# Swaps in a minibinder against RuvA

The target is Holliday junction branch migration complex subunit RuvA from Listeria innocua serovar 6a.

Target sequence: MYDYIKGIVKTITPEYIVVETGQIGYQIITGNPFSFQRLEGTEAQVFLYQHVREDNISLFGFQSTEERYLFKKLLSVSGIGPKSALAIIASGDVVPLITAIESEDDVYLTKFPSVGKKTARQIILDLKGKLADVVASEIVYKAAENDIVTGLSPQLEEAVLALEALGYSTRELKKVIPKMAKENDLTSDAYIKLALRLMTK

Starting binder: SRRLRTHLRFISAYEEMGPEEREEFAEEIREYADENPDMRSLLNLVVFMRAGNERIIRLLIRALRDIL

A model of the two together, with the target as the first chain:
């Protein structure tokens, strides 16, 4: 199964983009092809979901692994097909969608195309409490926008997520992360304790 | 510190609650943070708890108990 493609964004249509690598142009279906317009003619990495049917193979593309993960979770819900799942992801930011699912806001969910009240309730029933990895990764993306987590070990990254849950700012975390990174092979809770000691002096 | 002890108390209570109690408690935390601006970081905690990230929740409880 293909996990990602790296190549030149050659063509953008209303339904799909074409990424060329190895002299092959791959049609990749995306919920918002226009979002790739600034990348046209340049190299990009696109995360893939290969959808196999008896008479068709489709490649669905995402700009992040979080969007792909959420797509796969939505696709697992009875009554949601690939086009519906793409439309849900394409119409909003991932965080508001996850917040609505976790808070059982079915009214918010019915605003998406192809999502009626029954489907909204099914999404909540099937997915509430099962999106923890997406929420954690979204917080990491917010930290990475501020250059916090680039190159960190899994344990240190997990500790940074926990510290953000406690309300520590990007500025505070930037001050201690280099000192924490000097210690190799600590557990996540040991990194948390180290960081709190460094910040509470 | 008072802030960290408050976080530990809220996290520990939330972990022991059932789904219906958790929703009511999250609303209480939100109201508390609105009335206490120096505790607005609790709103981040509500996001994590509602997301059901039990691993992060347990890590926080463990680390905070060790230093408090």
């Amino acid at each position: 199964m293909y996990d990602y493609i790296k190549g030149i964004v050659k063509t953008i249509t209303p339904e799909y983009i074409v990424v060329e690598t190895g002299q092959i142009g791959y049609q990749i279906i995306t919920g918002n092809p226009f979002s790739f317009q600034r990348l046209e003619g340049t190299e990009a990495q696109v995360f893939l979901y290969q959808h196999v049917r008896e008479d068709n193979i489709s490649l669905f593309g995402f700009q992040s692994t979080e969007e792909r993960y959420l797509f796969k979770k939505l696709l697992s819900v009875s009554g949601i097909g690939p086009k519906s799942a793409l439309a849900i992801i394409a119409s909003g930011d991932v965080v508001p969608l996850i917040t609505a699912i976790e808070s059982e806001d079915d009214v918010y969910l019915t605003k998406f195309p192809s999502v009626g009240k029954k489907t909204a309730r099914q999404i909540i029933l099937d997915l509430k409490g099962k999106l923890a990895d997406v929420v954690a990764s979204e917080i990491v993306y917010k930290a990475a926008e501020n250059d916090i987590v680039t190159g960190l070990s899994p344990q240190l990254e997990e500790a940074v997520l926990a510290l953000e849950a406690l309300g520590y700012s990007t500025r505070e975390l930037k001050k201690v992360i280099p000192k924490m990174a000097k210690e190799n092979d600590l557990t996540s809770d040991a990194y948390i304790k180290l960081a709190l000691r460094l910040m509470t002096k | 510190s008072r802030r960290l002890r408050t976080h530990l108390r809220f996290i520990s209570a939330y972990e022991e609650m059932g789904p219906e109690e958790r929703e009511e408690f999250a609303e209480e935390i939100r109201e508390y943070a609105d009335e206490n601006p120096d505790m607005r970081s609790l709103l981040n905690l509500v996001v994590f708890m509602r997301a059901g990230n039990e691993r992060i929740i347990r890590l926080l409880i463990r680390a905070l108990r060790d230093i408090l």

All structures and binding changes here are computed predictions, not measurements.

## S41V+N44M

Should I worry about what S41V+N44M does to binding?

Result: Yes, predicted binding is far worse, so the starting binder remains the parent sequence. Binder Ser41 grazes target Ala165 to Gly167, while binder Asn44 hydrogen-bonds to the target's Glu164 backbone. Methionine cannot donate that bond, which may matter, but the variant has no reliable pose to inspect.

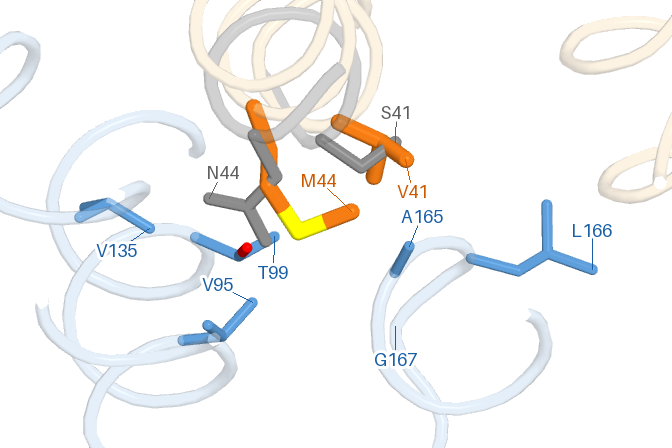
S41V+N44M near target Thr99 and Ala165 to Gly167, with old side chains gray, new ones orange and target residues blue. Each close-up shows one of several predicted models, with close polar atoms joined by dashes; some don't hold up in repeat predictions, and the text doesn't count them.

## A51Y+R62N+A63K

Could you check whether A51Y+R62N+A63K gives RuvA a stronger partner?

Result: No, a far weaker one is predicted, and it cannot be confidently placed. In the parent sequence, Arg62 forms a salt bridge with target Asp189, Ala63 rests on target Ile192, and Ala51 has no steady contact. Losing the charge pair or crowding the Ala63 site could be responsible.

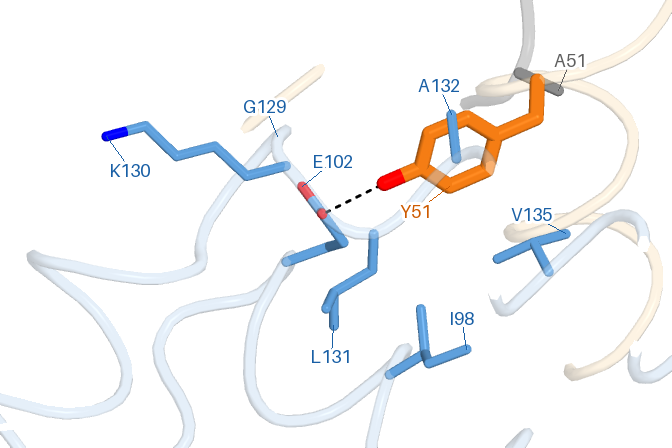
A51Y with target Ile98, Glu102, Ala132 and Val135.

## F48H+N53M

In what direction, if any, would F48H+N53M move binding?

Result: Predicted binding stays put, and neither swap is kept. Histidine retains phenylalanine's contact with target Ala165, and both new residues reach target Ile139. The pose shifts, however, and binder helix 4 loses some packing, so gains and losses may cancel.

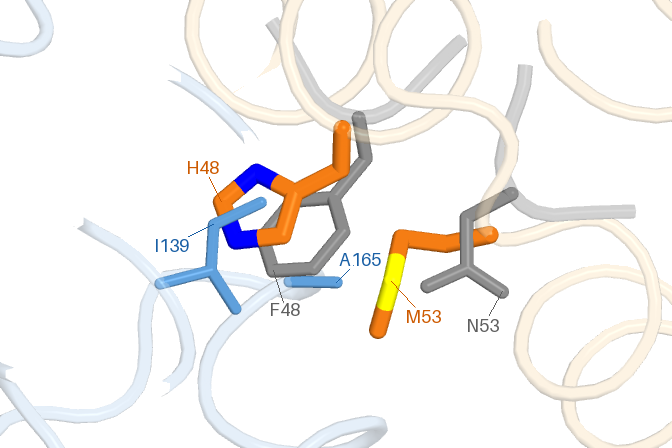
F48H+N53M with target Ile139 and Ala165.

## S12T+D34R+R62K

Which binds more strongly, S12T+D34R+R62K or the parent sequence?

Result: The variant is predicted to be stronger and becomes the parent sequence. Binder Lys62 preserves the salt bridge to target Asp189 and adds packing. In binder helix 2, Arg34 brushes target Glu102, where a positive charge plausibly suits better than aspartate. Binder Thr12 has no steady contact, while Leu45 gains a backbone hydrogen bond to target Ala165. No single swap can be credited.

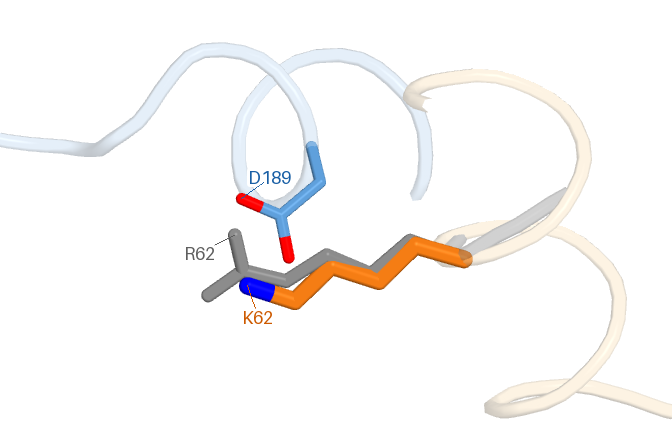
R62K beside target Asp189.

## M17A+L59I

Is M17A+L59I any cause for concern?

Result: No, it is predicted to leave binding about the same, and the parent sequence stands. In binder helix 4, Ile59 keeps leucine's contacts with target Glu158 and Ser188 and adds Asp189, but binder Leu45 loses its backbone bond. Binder loop position 17 makes no lasting contact either way.

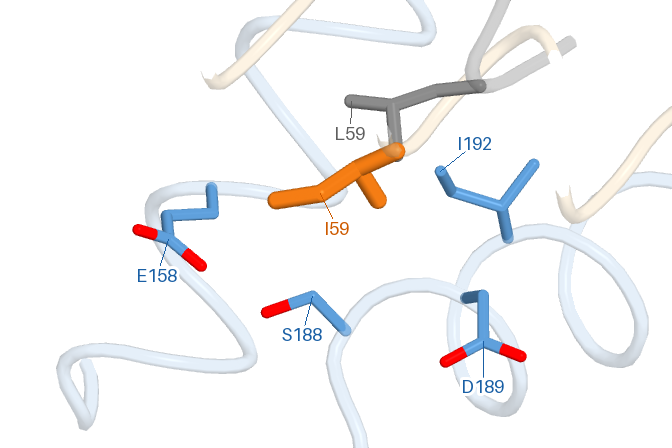
L59I among target Glu158, Ser188, Asp189 and Ile192.

## F48W

Does F48W give the target a stronger partner?

Result: No, the model predicts a weaker one. In binder helix 3, tryptophan keeps phenylalanine's contact with target Ala165 and adds Ile139, Ala143 and a hydrogen bond to the Glu164 backbone. Yet binder Arg3 and Leu45 lose their bonds to the target backbone, suggesting that the larger ring displaces more valuable interactions.

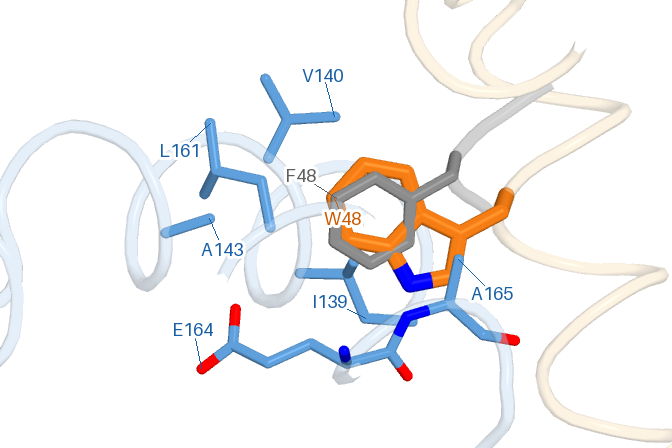
F48W with target Ile139, Ala143, Glu164 and Ala165.

## R30A+L59I

Which way, if at all, does R30A+L59I move binding?

Result: Upward in the prediction, making this the parent sequence. Binder Ile59 adds target Asp189 and hydrophobic Ile192 to leucine's contacts. Binder Leu43 gains packing against target Ser103, and binder Asn44 bonds to target Thr99. Binder position 30 has no steady contact before or after, but L59I brings no gain alongside M17A, so isoleucine alone cannot take the credit.

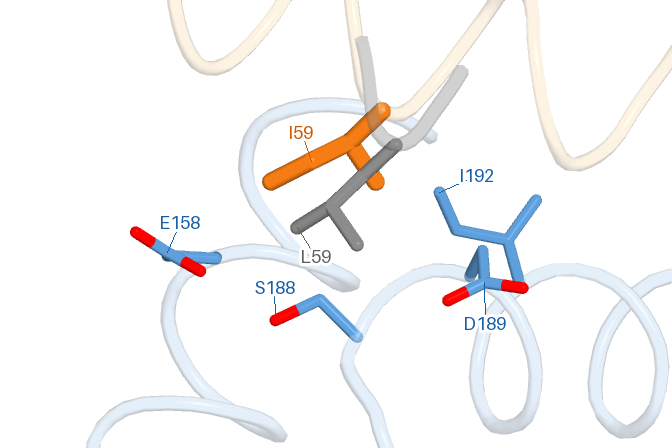
L59I with target Glu158, Ser188, Asp189 and Ile192.

## L43G+N44P+I67L

How does L43G+N44P+I67L rank against the parent sequence?

Result: The parent sequence is predicted to bind more strongly. The pose shifts, and binder Gly43 gives up leucine's packing on target Thr99 and Ser103. Binder Pro44 loses asparagine's hydrogen bonds, while Leu67 keeps target Leu196 but loses Lys193. Glycine and proline may also unsettle binder helix 3.

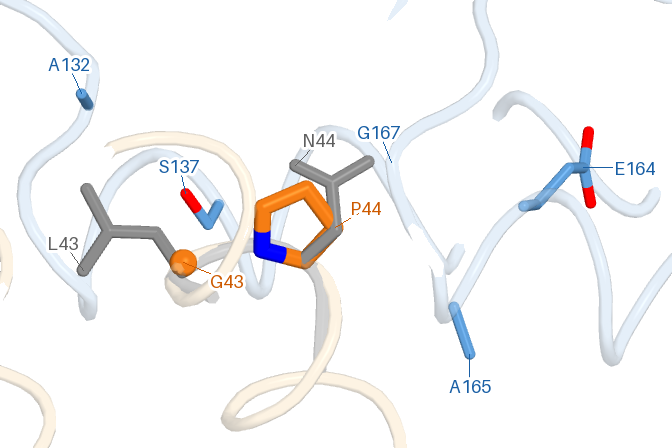
L43G+N44P with target Ala132, Ser137 and Gly167.

## R3I+R34Y

Should I be concerned about binding with R3I+R34Y?

Result: Yes, binding is predicted to worsen. In binder helix 1, isoleucine cannot reproduce Arg3's hydrogen bonds to target Tyr168 and the Leu166 backbone. Binder residue 34 leaves target Ser103 and Lys128 for a patch around Lys83 as the pose shifts, and these new contacts apparently do not compensate.

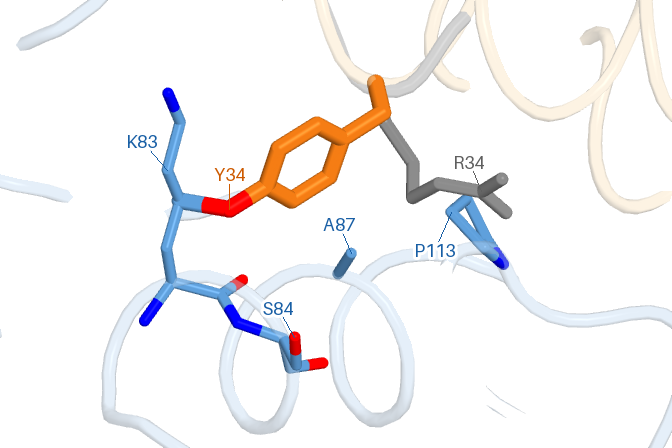
R34Y with target Lys83, Ser84, Ala87 and Pro113.

## S41P+L43G+I67L

Would S41P+L43G+I67L make a stronger partner for RuvA?

Result: No, a weaker one is expected. Binder Pro41 settles against target Gly167, and binder Leu67 adds target Arg197, but Gly43 only skims the target's Thr99 and Ser103. Lost leucine packing or a less stable helix 3 could outweigh the additions.

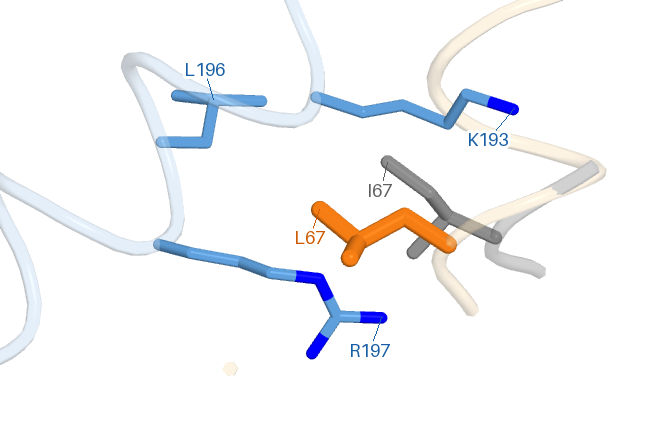
I67L beside target Lys193, Leu196 and Arg197.

## A51K+A63K

Where, if anywhere, does A51K+A63K take binding?

Result: Sharply downward in the model, with no dependable pose. In the parent sequence, Ala51 lies against target Ala136 and Ser137, and Ala63 against target Asp189 and Ile192. Lysine may be too long for these sites. Both variants containing A63K fare very badly, though neither isolates it.

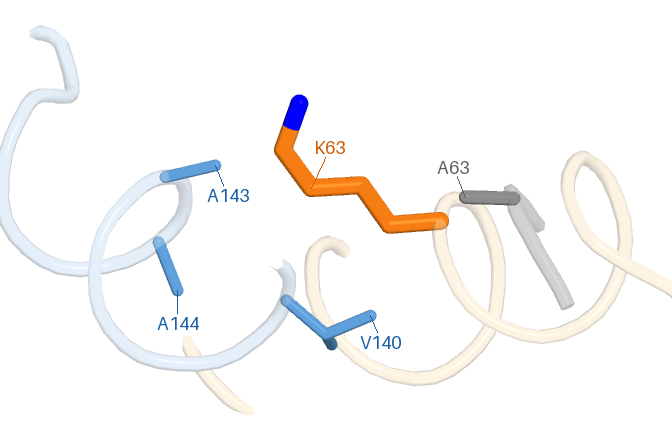
A63K with target Val140, Ala143 and Ala144, the old binder overlaid on the new pose.

## R3F

Between R3F and the parent sequence, which binds more tightly?

Result: The parent sequence, by prediction. Binder Phe3 hardly reaches target Leu166 and Tyr168, both of which arginine hydrogen-bonds to, and binder Asn44 loses its bond to target Glu164. This lone swap suggests that position 3 needs a long hydrogen-bond donor rather than mere bulk.

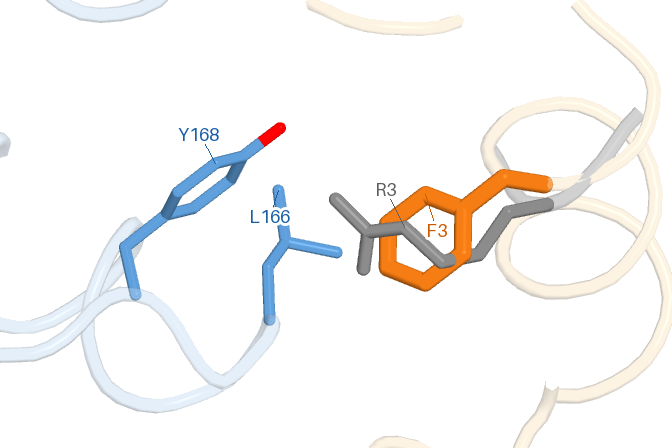
R3F near target Leu166 and Tyr168.

## E23Y+R34Q

Need I worry about E23Y+R34Q?

Result: A little, as predicted binding slips slightly. Binder Tyr23 merely grazes target Val107, while Gln34 trades arginine's contacts for backbone bonds to target Thr110 and Lys111. In the shifted pose, binder Arg40 loses its salt bridge to target Asp105, though a new one between binder Glu27 and target Lys111 may soften the cost.

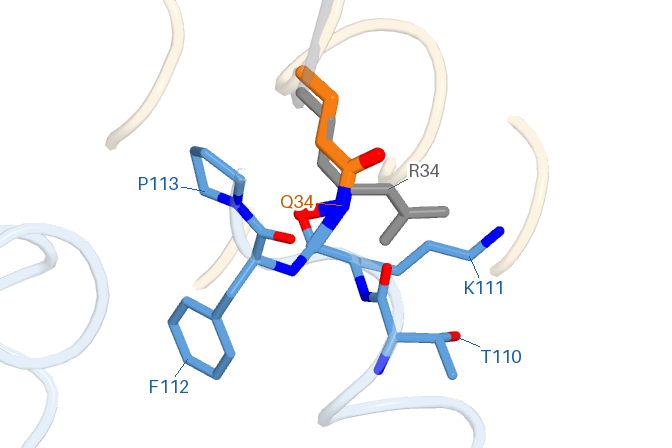
R34Q with target Thr110 to Pro113.

## I11L

Can you check whether I11L offers RuvA a stronger partner?

Result: Yes, a slightly stronger one is predicted, and it becomes the parent sequence. Neither isoleucine nor leucine at this helix 1 position steadily touches the target, so contacts do not explain the gain.

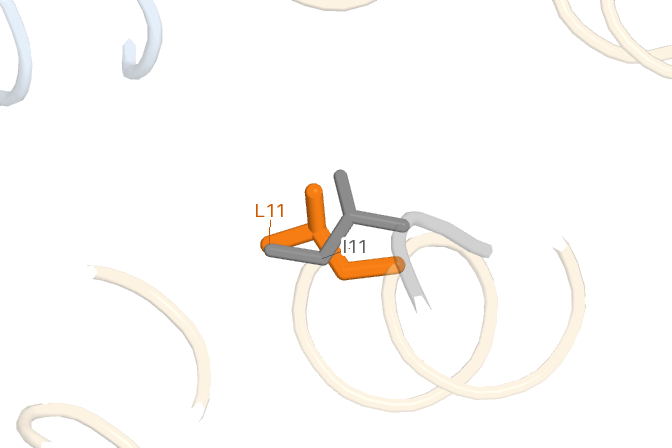
I11L, with no target residue near enough to draw.

## L43G+N44P

In what direction, if any, does L43G+N44P shift binding?

Result: Downward, the model predicts. Binder Gly43 makes a backbone hydrogen bond to target Thr99, and binder Pro44 touches target Thr99 and Gly167. These seem poor substitutes for leucine's packing and asparagine's side-chain hydrogen bonds.

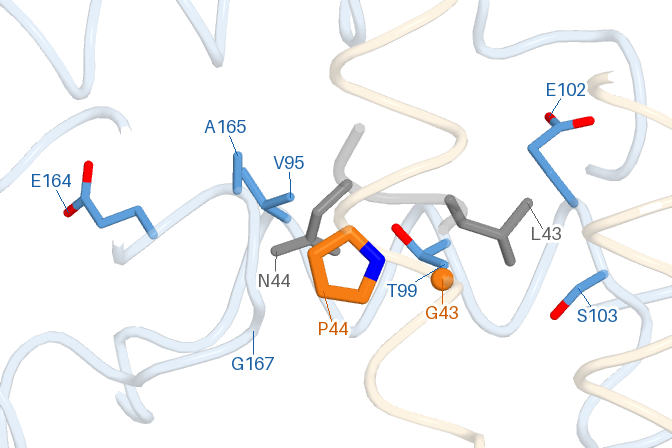
L43G+N44P with target Thr99, Ser103, Glu164 and Gly167.

## V47R+I56K

Rank V47R+I56K against the parent sequence: which binds more strongly?

Result: The parent sequence, by a wide predicted margin. Its Val47 meets target Val135 and Ile139, and its Ile56 meets target Glu158 and Ala162. In the variant's altered pose, Arg47 bonds to target Tyr141 and Lys56 retains only target Glu158. Long, charged side chains probably suit these largely nonpolar sites poorly.

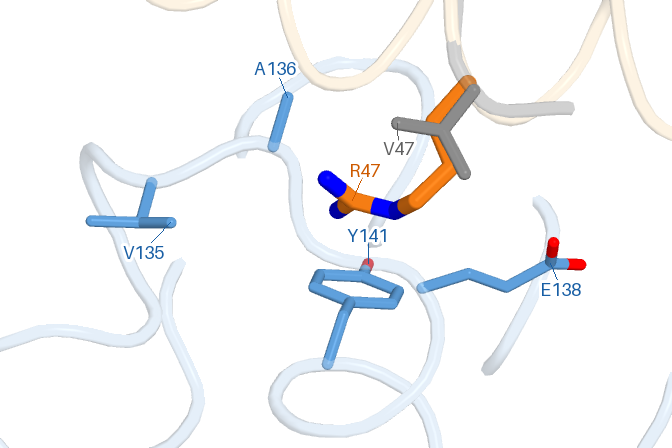
V47R with target Val135, Ala136, Glu138 and Tyr141.

## T6V+N44P

Is there reason to worry about T6V+N44P?

Result: Some, since binding is predicted to weaken slightly. Binder position 6 has no steady contact either way. Binder Pro44 loses asparagine's hydrogen bonds but nestles against target Val95, Thr99, Ala165 and Gly167. The milder loss than with L43G+N44P hints that retaining binder Leu43 helps.

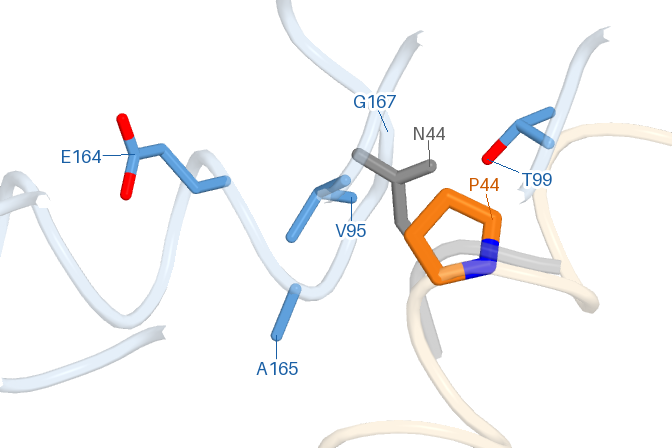
N44P among target Val95, Thr99, Glu164, Ala165 and Gly167.

## A26I+N53H

Does A26I+N53H give RuvA a stronger partner than the parent sequence?

Result: Yes, a stronger one is predicted, and both swaps are kept. Neither binder position 26, in helix 2, nor 53, in a loop, steadily contacts the target before or after, so the contacts leave this gain unexplained.

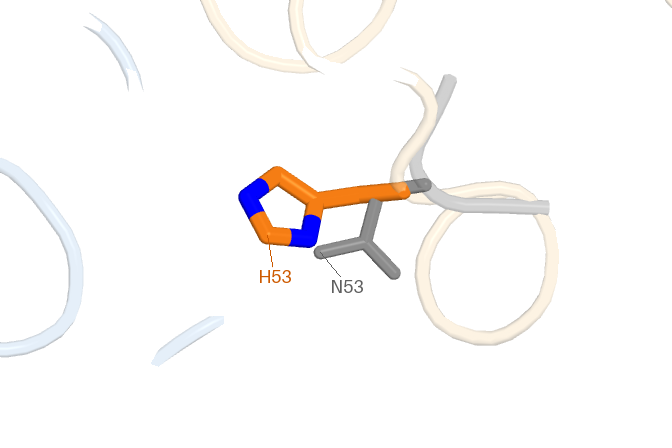
N53H, with no target residue close enough to show.

## The resulting design

The best design overall carries I11L+S12T+A26I+R30A+D34R+N53H+L59I+R62K. It is predicted to bind far better than the starting binder, with moderate confidence in the modelled interface.

Final binder: SRRLRTHLRFLTAYEEMGPEEREEFIEEIAEYARENPDMRSLLNLVVFMRAGHERIIRILIKALRDIL

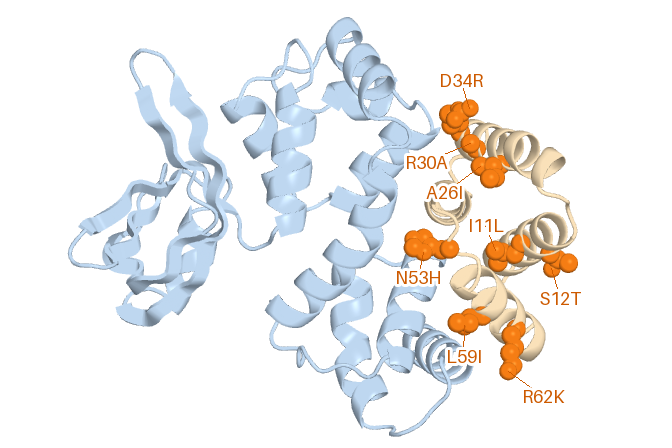
The final complex, with the target pale blue, the binder pale orange and side chains changed from the start as orange spheres.

## What RuvA wants from a binder

The predictions favor a binder that surrounds target Glu164 to Tyr168 with hydrogen bonds and close packing. Binder Arg3 and Asn44 supply side-chain donors, Leu45 a backbone bond, and Phe48 a moderately sized ring, with histidine tolerated there in one paired swap. Nonpolar binder Leu43 and Val47 cover target Thr99, Glu102 and Ser103, while binder Arg34 bonds to the target's Ser103 backbone.

Along binder helix 4, they favor aliphatic side chains at 56, 59, 60 and 67 and a small alanine at 63, facing target Ala162, Leu166, Ile192 and Leu196. Positive binder residues Arg40, Arg55 and Lys62 pair with target Asp105, Glu158 and Asp189, respectively.

The predictions argue against hydrophobic replacements for binder Arg3 and against tryptophan at 48. On the evidence of combined swaps only, they also disfavor glycine at 43, proline or methionine at 44, and long positive side chains at 47, 51, 56 and 63. Extra contacts often fail to improve predicted binding when established hydrogen bonds and packing are lost in exchange.